A binder for this site must cover a small hydrophobic patch of proline, isoleucine and leucine while also accommodating the serine, threonine and asparagine beside it. Nonpolar surfaces benefit from being shielded from water, whereas polar groups that lose their water need new hydrogen-bond partners. The target is a bacterial Ner winged helix-turn-helix DNA-binding domain-containing protein. All structures here are computed, and every binding outcome is a prediction from a modelled interface, not a measurement.

Target sequence: MMQQDWHPADIIAALKKRGTSLAAVSRNAGLASSTLTNALNRRWPKGERLIAEALGIAPEQIWPSRYR

Starting minibinder: SSKEEEAERLIRELEEALGFIENVKASVGKKPLSELIAIAEIRRDDLQDVVKHYASVAGNPRARSLKERVLAKIEAFIAELKALKAAEESQ

Co-folded model of the target and the binder:
């Protein structure tokens, strides 16, 4: 079954429901606070893994189009 | 030197936001404008929080000048995307 990439707002909402944020995930990884927003617009495997780990799912579940 | 290190971190955040704007601009025509607007607004809100976090060093002349320019630039870019979306919808 083909899945659609998550909308950026849905990623933010999912992180918020888990008590975190892109900025928090970014800082915990040693990156500048806003750096992980780059993964919302473009392929960046490291940033994608960091977000996905924070959500407890695989990155291809969030961005199927980037992992075909 | 701690204040200087914090000013450099803020400058880095501001410079990364300039690069972000260019990357999203390159996606115009390749992704829906509603998605690009959402992405830009997410970065703008995050940048505003970053600026608030570094308020104690925002008086640094280099950081202040860059902050003012970058904040104006991201708001103008969001407005431009919204204008494009409005024009597209009136077609």
């Amino acid at each position: 079954m083909m899945q659609q990439d998550w909308h950026p707002a849905d990623i933010i909402a999912a992180l918020k429901k888990r008590g975190t944020s892109l900025a928090a995930v970014s800082r915990n990884a040693g990156l500048a606070s806003s750096t992980l927003t780059n993964a919302l617009n473009r392929r960046w495997p490291k940033g994608e893994r960091l977000i996905a780990e924070a959500l407890g799912i695989a990155p291809e579940q969030i961005w199927p189009s980037r992992y075909r | 030197s701690s204040k200087e290190e914090e000013a450099e971190r803020l400058i880095r955040e501001l410079e990364e936001a300039l690069g972000f704007i260019e990357n999203v601009k390159a996606s115009v025509g390749k992704k829906p404008l509603s998605e690009l607007i959402a992405i830009a607004e997410i970065r703008r809100d995050d940048l505003q929080d970053v600026v608030k976090h570094y308020a104690s060093v925002a008086g640094n002349p280099r950081a202040r000048s860059l902050k003012e320019r970058v904040l104006a630039k991201i708001e103008a870019f969001i407005a431009e995307l919204k204008a494009l979306k409005a024009a597209e919808e009136s077609q």

The 91-residue binder meets the target with its first two helices and the loop between them. The starting design serves as the first running best.

## Candidate 1: Ser34Asp

With Ser34Asp, in binder helix 2, computed binding goes up. Both the serine and the aspartate only graze target His7. A carboxylate near a histidine could be electrostatically favorable, but the contacts show no clear change that explains the gain. Asp34 is carried forward.

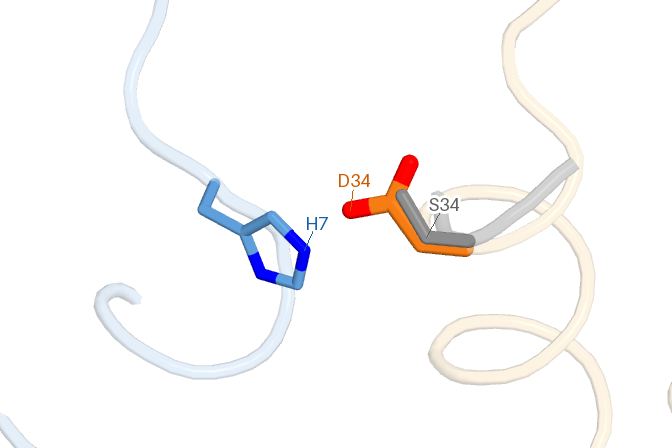
Binder mutation Ser34Asp is shown beside target His7, with the old side chain gray, the new one orange and the target blue. Here and below, any dashes link polar atoms that lie close in one sampled model; only those that persist from model to model count as bonds in the text.

## Candidate 2: Phe20Val

Phe20Val, in helix 1, has a negative predicted effect. Phenylalanine rests against target Thr37, and valine touches both Thr37 and target Ser34. Binder Asn23 and Lys31 pick up contacts, but binder Glu13 loses a hydrogen bond to target Ser34, and binder Arg43 stops packing against Thr37. The smaller side chain seems to shift the interface unfavorably, and Phe20 stays.

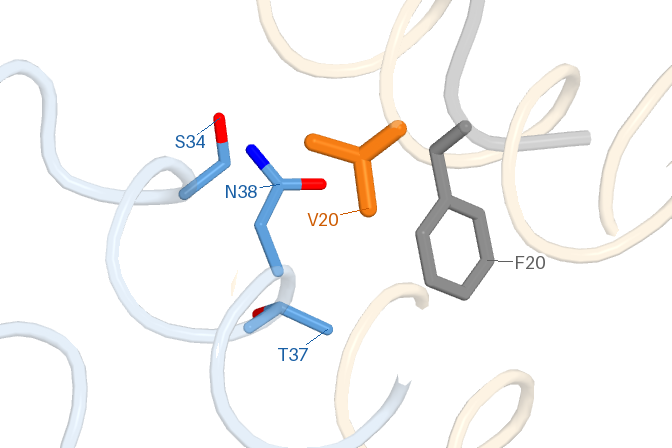
Phe20Val is shown with target Ser34, Thr37 and Asn38.

## Candidate 3: Glu16Ile

Glu16Ile, in helix 1, leaves computed binding about level. The glutamate's hydrogen bond to target Thr35 gives way to glancing contacts with target Ala32, Ser34, Thr35 and Asn38. Binder Asn23 gains a hydrogen bond to target Asn41, while binder Ile39 and Arg43 lose some packing. The Thr35 bond appears dispensable, but the mutation is not kept.

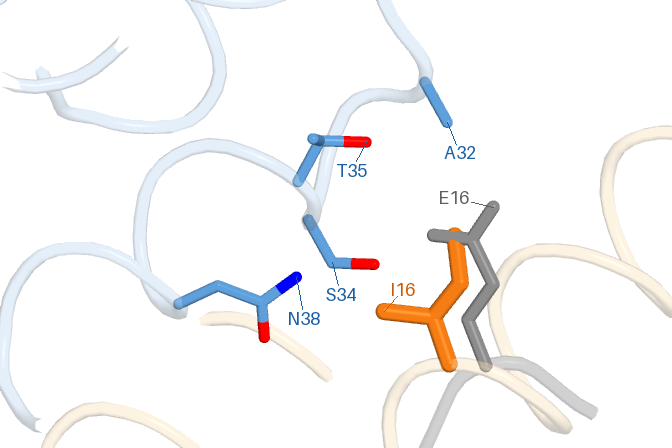
Glu16Ile appears beside target Ala32, Ser34, Thr35 and Asn38.

## Candidate 4: Ile39Leu

Ile39Leu, in helix 2, makes the design less likely to bind, by the model. Both isomers pack against target Pro8, Leu40 and Asn41, so the contacts alone do not explain the drop. Isoleucine branches nearer the backbone and may match this surface more closely. It is retained.

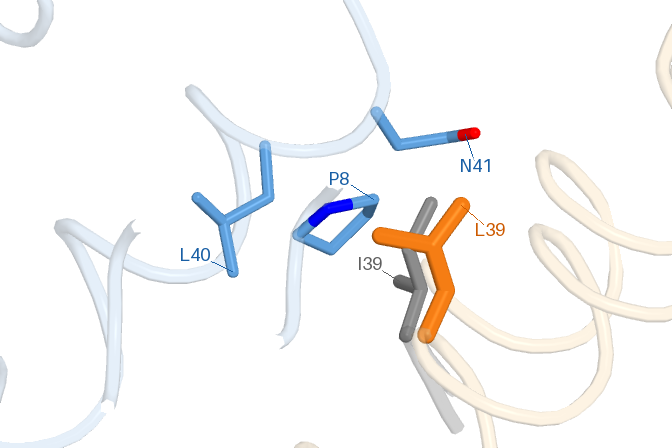
Ile39Leu is drawn with target Pro8, Leu40 and Asn41.

## Candidate 5: Glu35Asp

Computed binding goes down sharply with Glu35Asp, in helix 2. Glutamate lies against target Pro8, whereas the aspartate variant cannot be placed reliably on the target. The charge is unchanged, which suggests that the missing methylene matters, through either reach or aspartate's lower helix propensity. The running best stands.

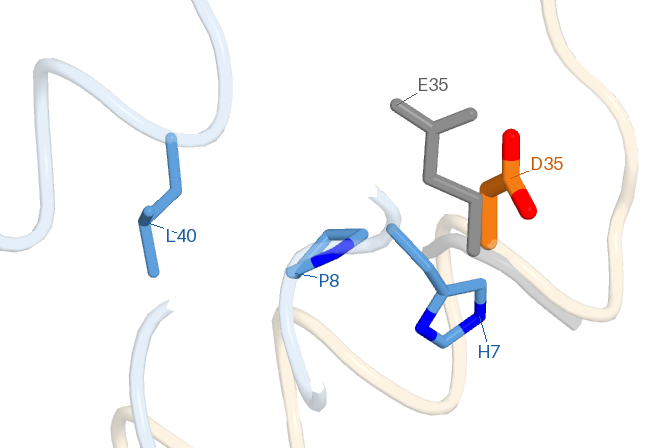
Glu35Asp is shown near target His7, Pro8 and Leu40.

## Candidate 6: Ile39Trp

The predicted effect of Ile39Trp is strongly negative. Isoleucine fits against target Pro8, Leu40 and Asn41, but with tryptophan the model finds no trustworthy arrangement of the complex. The indole is probably too bulky for a position where even leucine fares worse. Ile39 remains.

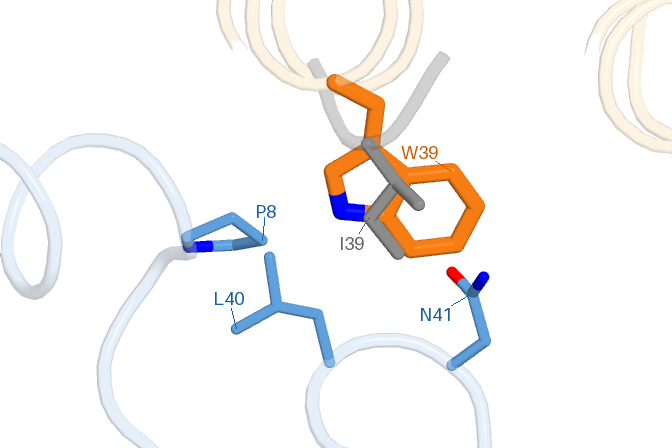
Ile39Trp appears with target Pro8, Leu40 and Asn41.

## Candidate 7: Glu16Ala

A design carrying Glu16Ala is more likely to bind, by the model. The hydrogen bond to target Thr35 disappears, and alanine makes no lasting contact in its place. Since isoleucine also removes the charge without helping, the gain may come from alanine's small size or its strong preference for helices. Ala16 joins the running best.

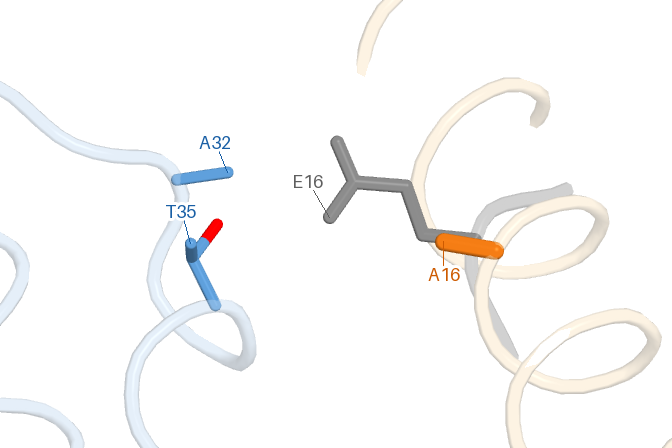
Glu16Ala is shown alongside target Ala32 and Thr35.

## Candidate 8: Arg43Leu

With Arg43Leu, in helix 2, computed binding goes down. Arginine packs against target Ser34 and Thr37 and hydrogen-bonds to both, while leucine only brushes Ser34. Binder Glu13 shifts toward target Ala32 and Ser33, and binder Lys31 and Asp46 lose contacts. These hydroxyl-bearing target residues seem to suit a long hydrogen-bond donor, and Arg43 is kept.

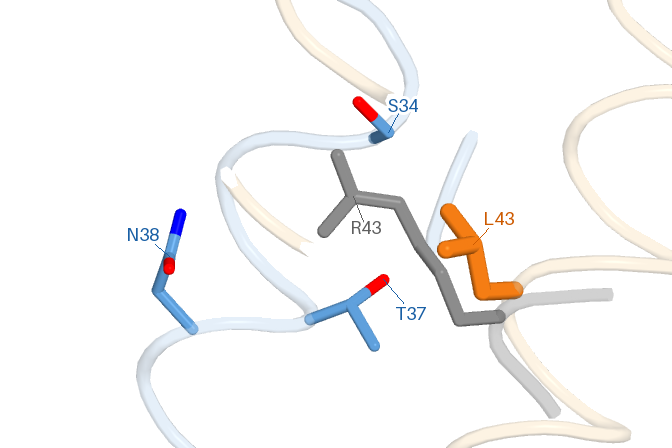
Arg43Leu is drawn beside target Ser34, Thr37 and Asn38.

## Candidate 9: Ala38Phe and Ile42Glu

Together, Ala38Phe and Ile42Glu in helix 2 have a large negative predicted effect. Alanine only skims target His7 and Pro8, and phenylalanine extends onto target Pro8, Ala9 and Ile12. At binder position 42, glutamate keeps the contact with Ile12 but loses target Pro8 and Leu40. Placing a charge against this hydrophobic patch is a plausible cost, although the effects of the two mutations cannot be separated. Neither is adopted.

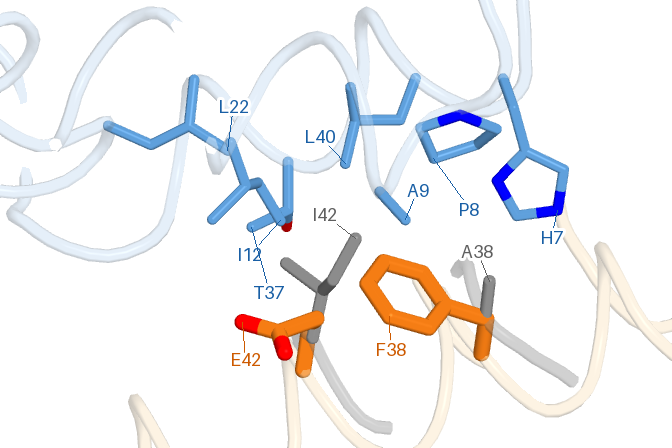
Ala38Phe and Ile42Glu are shown with target residues including Pro8, Ala9, Ile12 and Leu40.

## Candidate 10: Glu35His

Glu35His, in helix 2, has a positive predicted effect. Where glutamate packs against target Pro8 alone, histidine meets both Pro8 and target His7. Binder Ala38 also settles onto Pro8, although binder Asp34 loses a hydrogen bond to His7 that it makes in the running best. The flat imidazole ring may cover this edge of the patch better than a flexible carboxylate side chain does. His35 is carried forward.

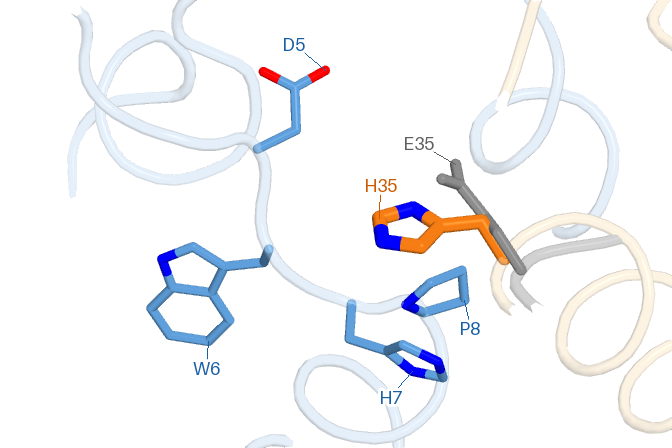
Glu35His appears beside target Asp5, Trp6, His7 and Pro8.

## Candidate 11: Ile42Phe

Ile42Phe leaves the design far less likely to bind, by the model. Isoleucine spans target Pro8, Ile12 and Leu40, while phenylalanine keeps Ile12 and trades the others for target Leu22 and Thr37. Binder Ala38, Arg43 and Asp46 all lose contacts, as though the larger ring displaces helix 2. Hydrophobicity alone seems insufficient here, and Ile42 stays.

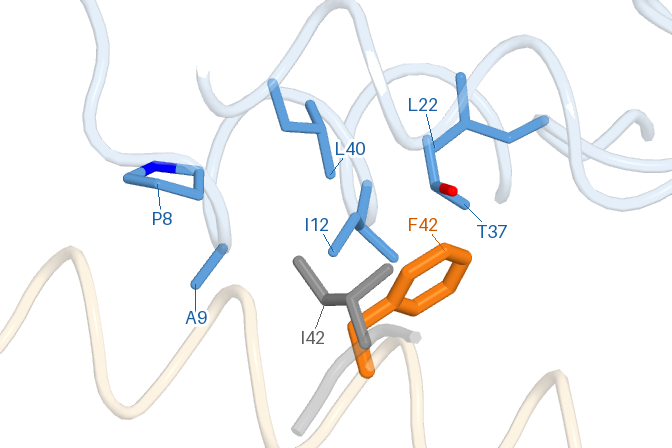
Ile42Phe is drawn among target Pro8, Ala9, Ile12, Leu22, Thr37 and Leu40.

## Candidate 12: Phe20Leu and Ile42Leu

When Phe20Leu in helix 1 is paired with Ile42Leu in helix 2, computed binding goes down steeply. The original phenylalanine covers target Thr37, and the isoleucine covers target Pro8, Ile12 and Leu40. The variant's placement is too uncertain for its contacts to be read. Both mutations preserve nonpolar character, which points to shape, but either or both could be responsible. The pair is dropped.

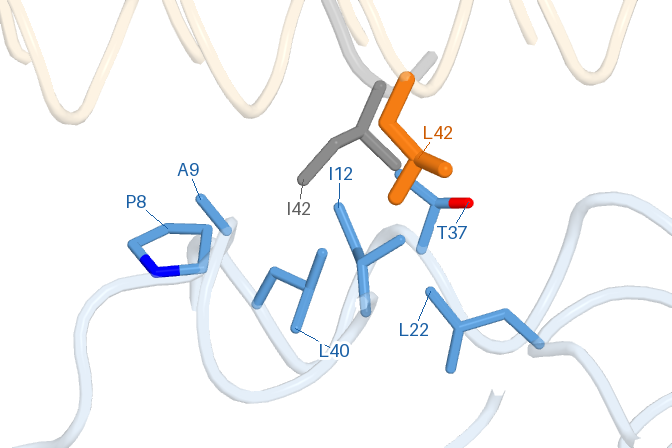
Ile42Leu is shown with target residues including Pro8, Ile12 and Leu40.

## Candidate 13: Gly19Glu and Glu68Asp

Computed binding goes up with Gly19Glu in helix 1 and Glu68Asp in helix 3. Neither position touches the target consistently before or after, and binder Arg43 loses a hydrogen bond to target Asn38, so the contacts do not explain the result. Replacing a flexible glycine could steady helix 1, but neither mutation is tested alone. Both enter the running best.

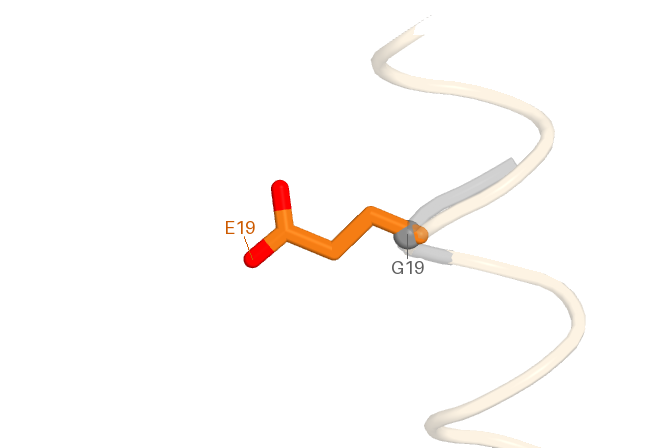
Gly19Glu is shown with no target residue near enough to draw.

## Candidate 14: Lys31Met

The predicted effect of Lys31Met, in the loop between helices 1 and 2, is roughly neutral. Lysine packs against target Asn41 but sits near target Arg66, another positive charge. Methionine removes that pairing and only grazes target Leu40 and Asn41, while binder Asn23 and Ser27 lose their hydrogen bonds to Asn41. Reduced repulsion and lost contacts may cancel out. Lys31 remains.

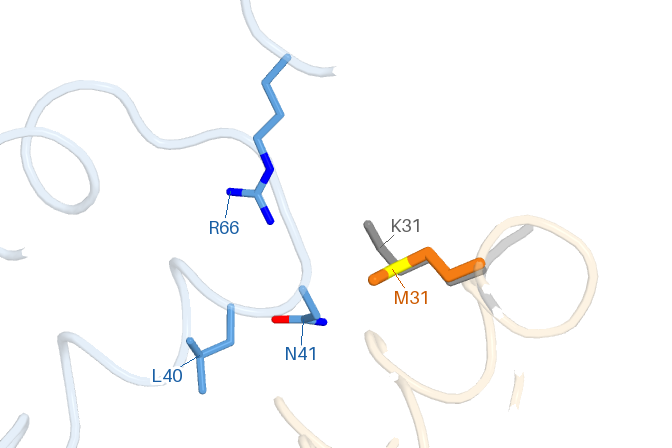
Lys31Met appears near target Leu40, Asn41 and Arg66.

## Candidate 15: Phe20Val

Phe20Val, now made in the updated running best, renders the design much less likely to bind, by the model. Valine still touches target Thr37, but binder Glu13 again loses its hydrogen bond to target Ser34, moving onto target Ala32 and Ser33. Binder Val24 comes away from target Asn41, and binder Ala38 from target Pro8. The aromatic ring may therefore help position both helices, and Phe20 is retained.

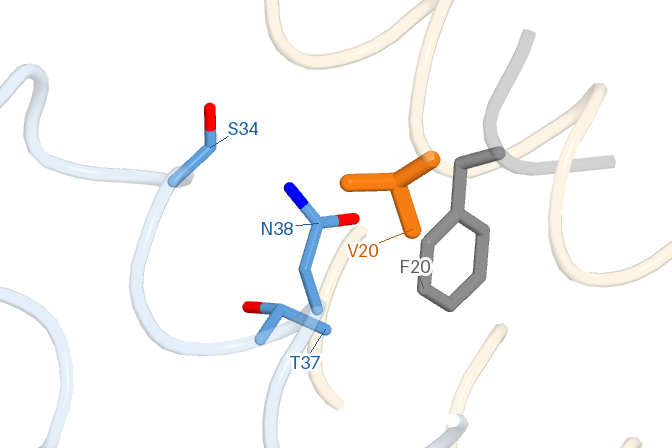
Phe20Val is drawn next to target Ser34, Thr37 and Asn38.

## Candidate 16: Ile42His

Ile42His has a strongly negative predicted effect. Histidine reaches target Ile12 and Leu22 but gives up isoleucine's contacts with target Pro8 and Leu40. Binder Ala38 and Asp46 lose packing, and binder Arg43 loses its hydrogen bond to target Thr37. The resemblance to the phenylalanine variant suggests that rings fit poorly here, with polarity a possible added cost. The running best is unchanged.

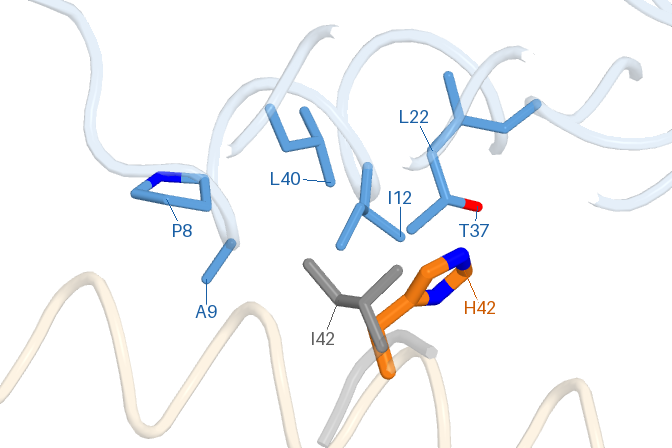
Ile42His is shown among target Pro8, Ala9, Ile12, Leu22, Thr37 and Leu40.

## Candidate 17: Asp46Gln

With Asp46Gln, in helix 2, computed binding goes down by a wide margin. Aspartate sits against target Ser34, and the glutamine variant yields no dependable model of the complex. A short, negatively charged side chain may suit this spot near the start of a target helix, although length and charge change together. Asp46 is kept.

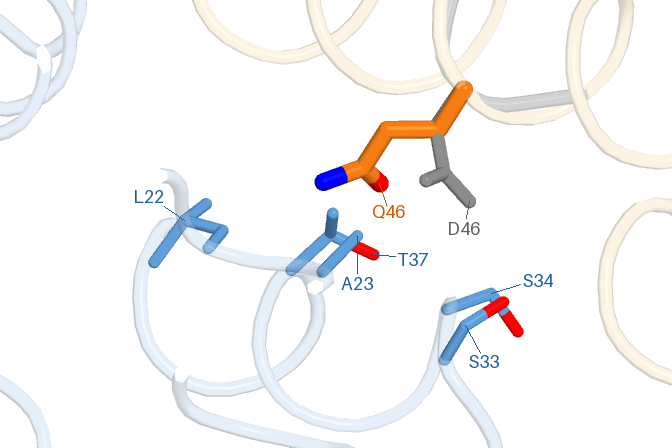
Asp46Gln is laid onto the earlier design's pose, with target Leu22, Ala23, Ser33, Ser34 and Thr37.

## The final design

The best design overall is candidate 13, which carries Glu16Ala, Gly19Glu, Ser34Asp, Glu35His and Glu68Asp. By the model, it is far more likely to bind than the starting design, and its interface is predicted with confidence.

Final sequence: SSKEEEAERLIRELEAALEFIENVKASVGKKPLDHLIAIAEIRRDDLQDVVKHYASVAGNPRARSLKDRVLAKIEAFIAELKALKAAEESQ

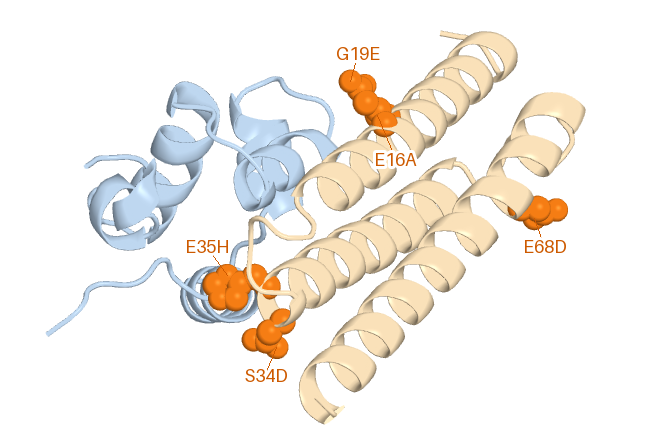
The final complex is shown with the target pale blue, the binder pale orange and the side chains that differ from the start as orange spheres.

## What this target wants

The predictions favor a compact hydrophobic center on binder helix 2. Binder Ile39 covers target Pro8, Leu40 and Asn41, and binder Ile42 covers target Pro8, Ile12 and Leu40. Every candidate that replaces either isoleucine fares worse. Beside them, binder Ala38 rests on Pro8, and histidine is the favored residue of those tried at binder position 35, where it also reaches target His7.

On the polar side, the predictions favor a long donor, binder Arg43, for target Ser34 and Thr37. Binder Asp46 places a short acidic side chain against that serine, and binder Phe20 an aromatic ring against that threonine. Binder Glu13, Asn23, Val24 and Ser27 add contacts with target Ser34 or Asn41, though alternatives there are untested. With little or no direct contact, binder Ala16, Asp34 and the Glu19 and Asp68 pair are also favored.

The changes to avoid in the binder, by the model, are extra bulk or altered branching at 39, rings and probably charge at 42, a smaller aliphatic residue at 20, aspartate at 35, leucine at 43 and glutamine at 46.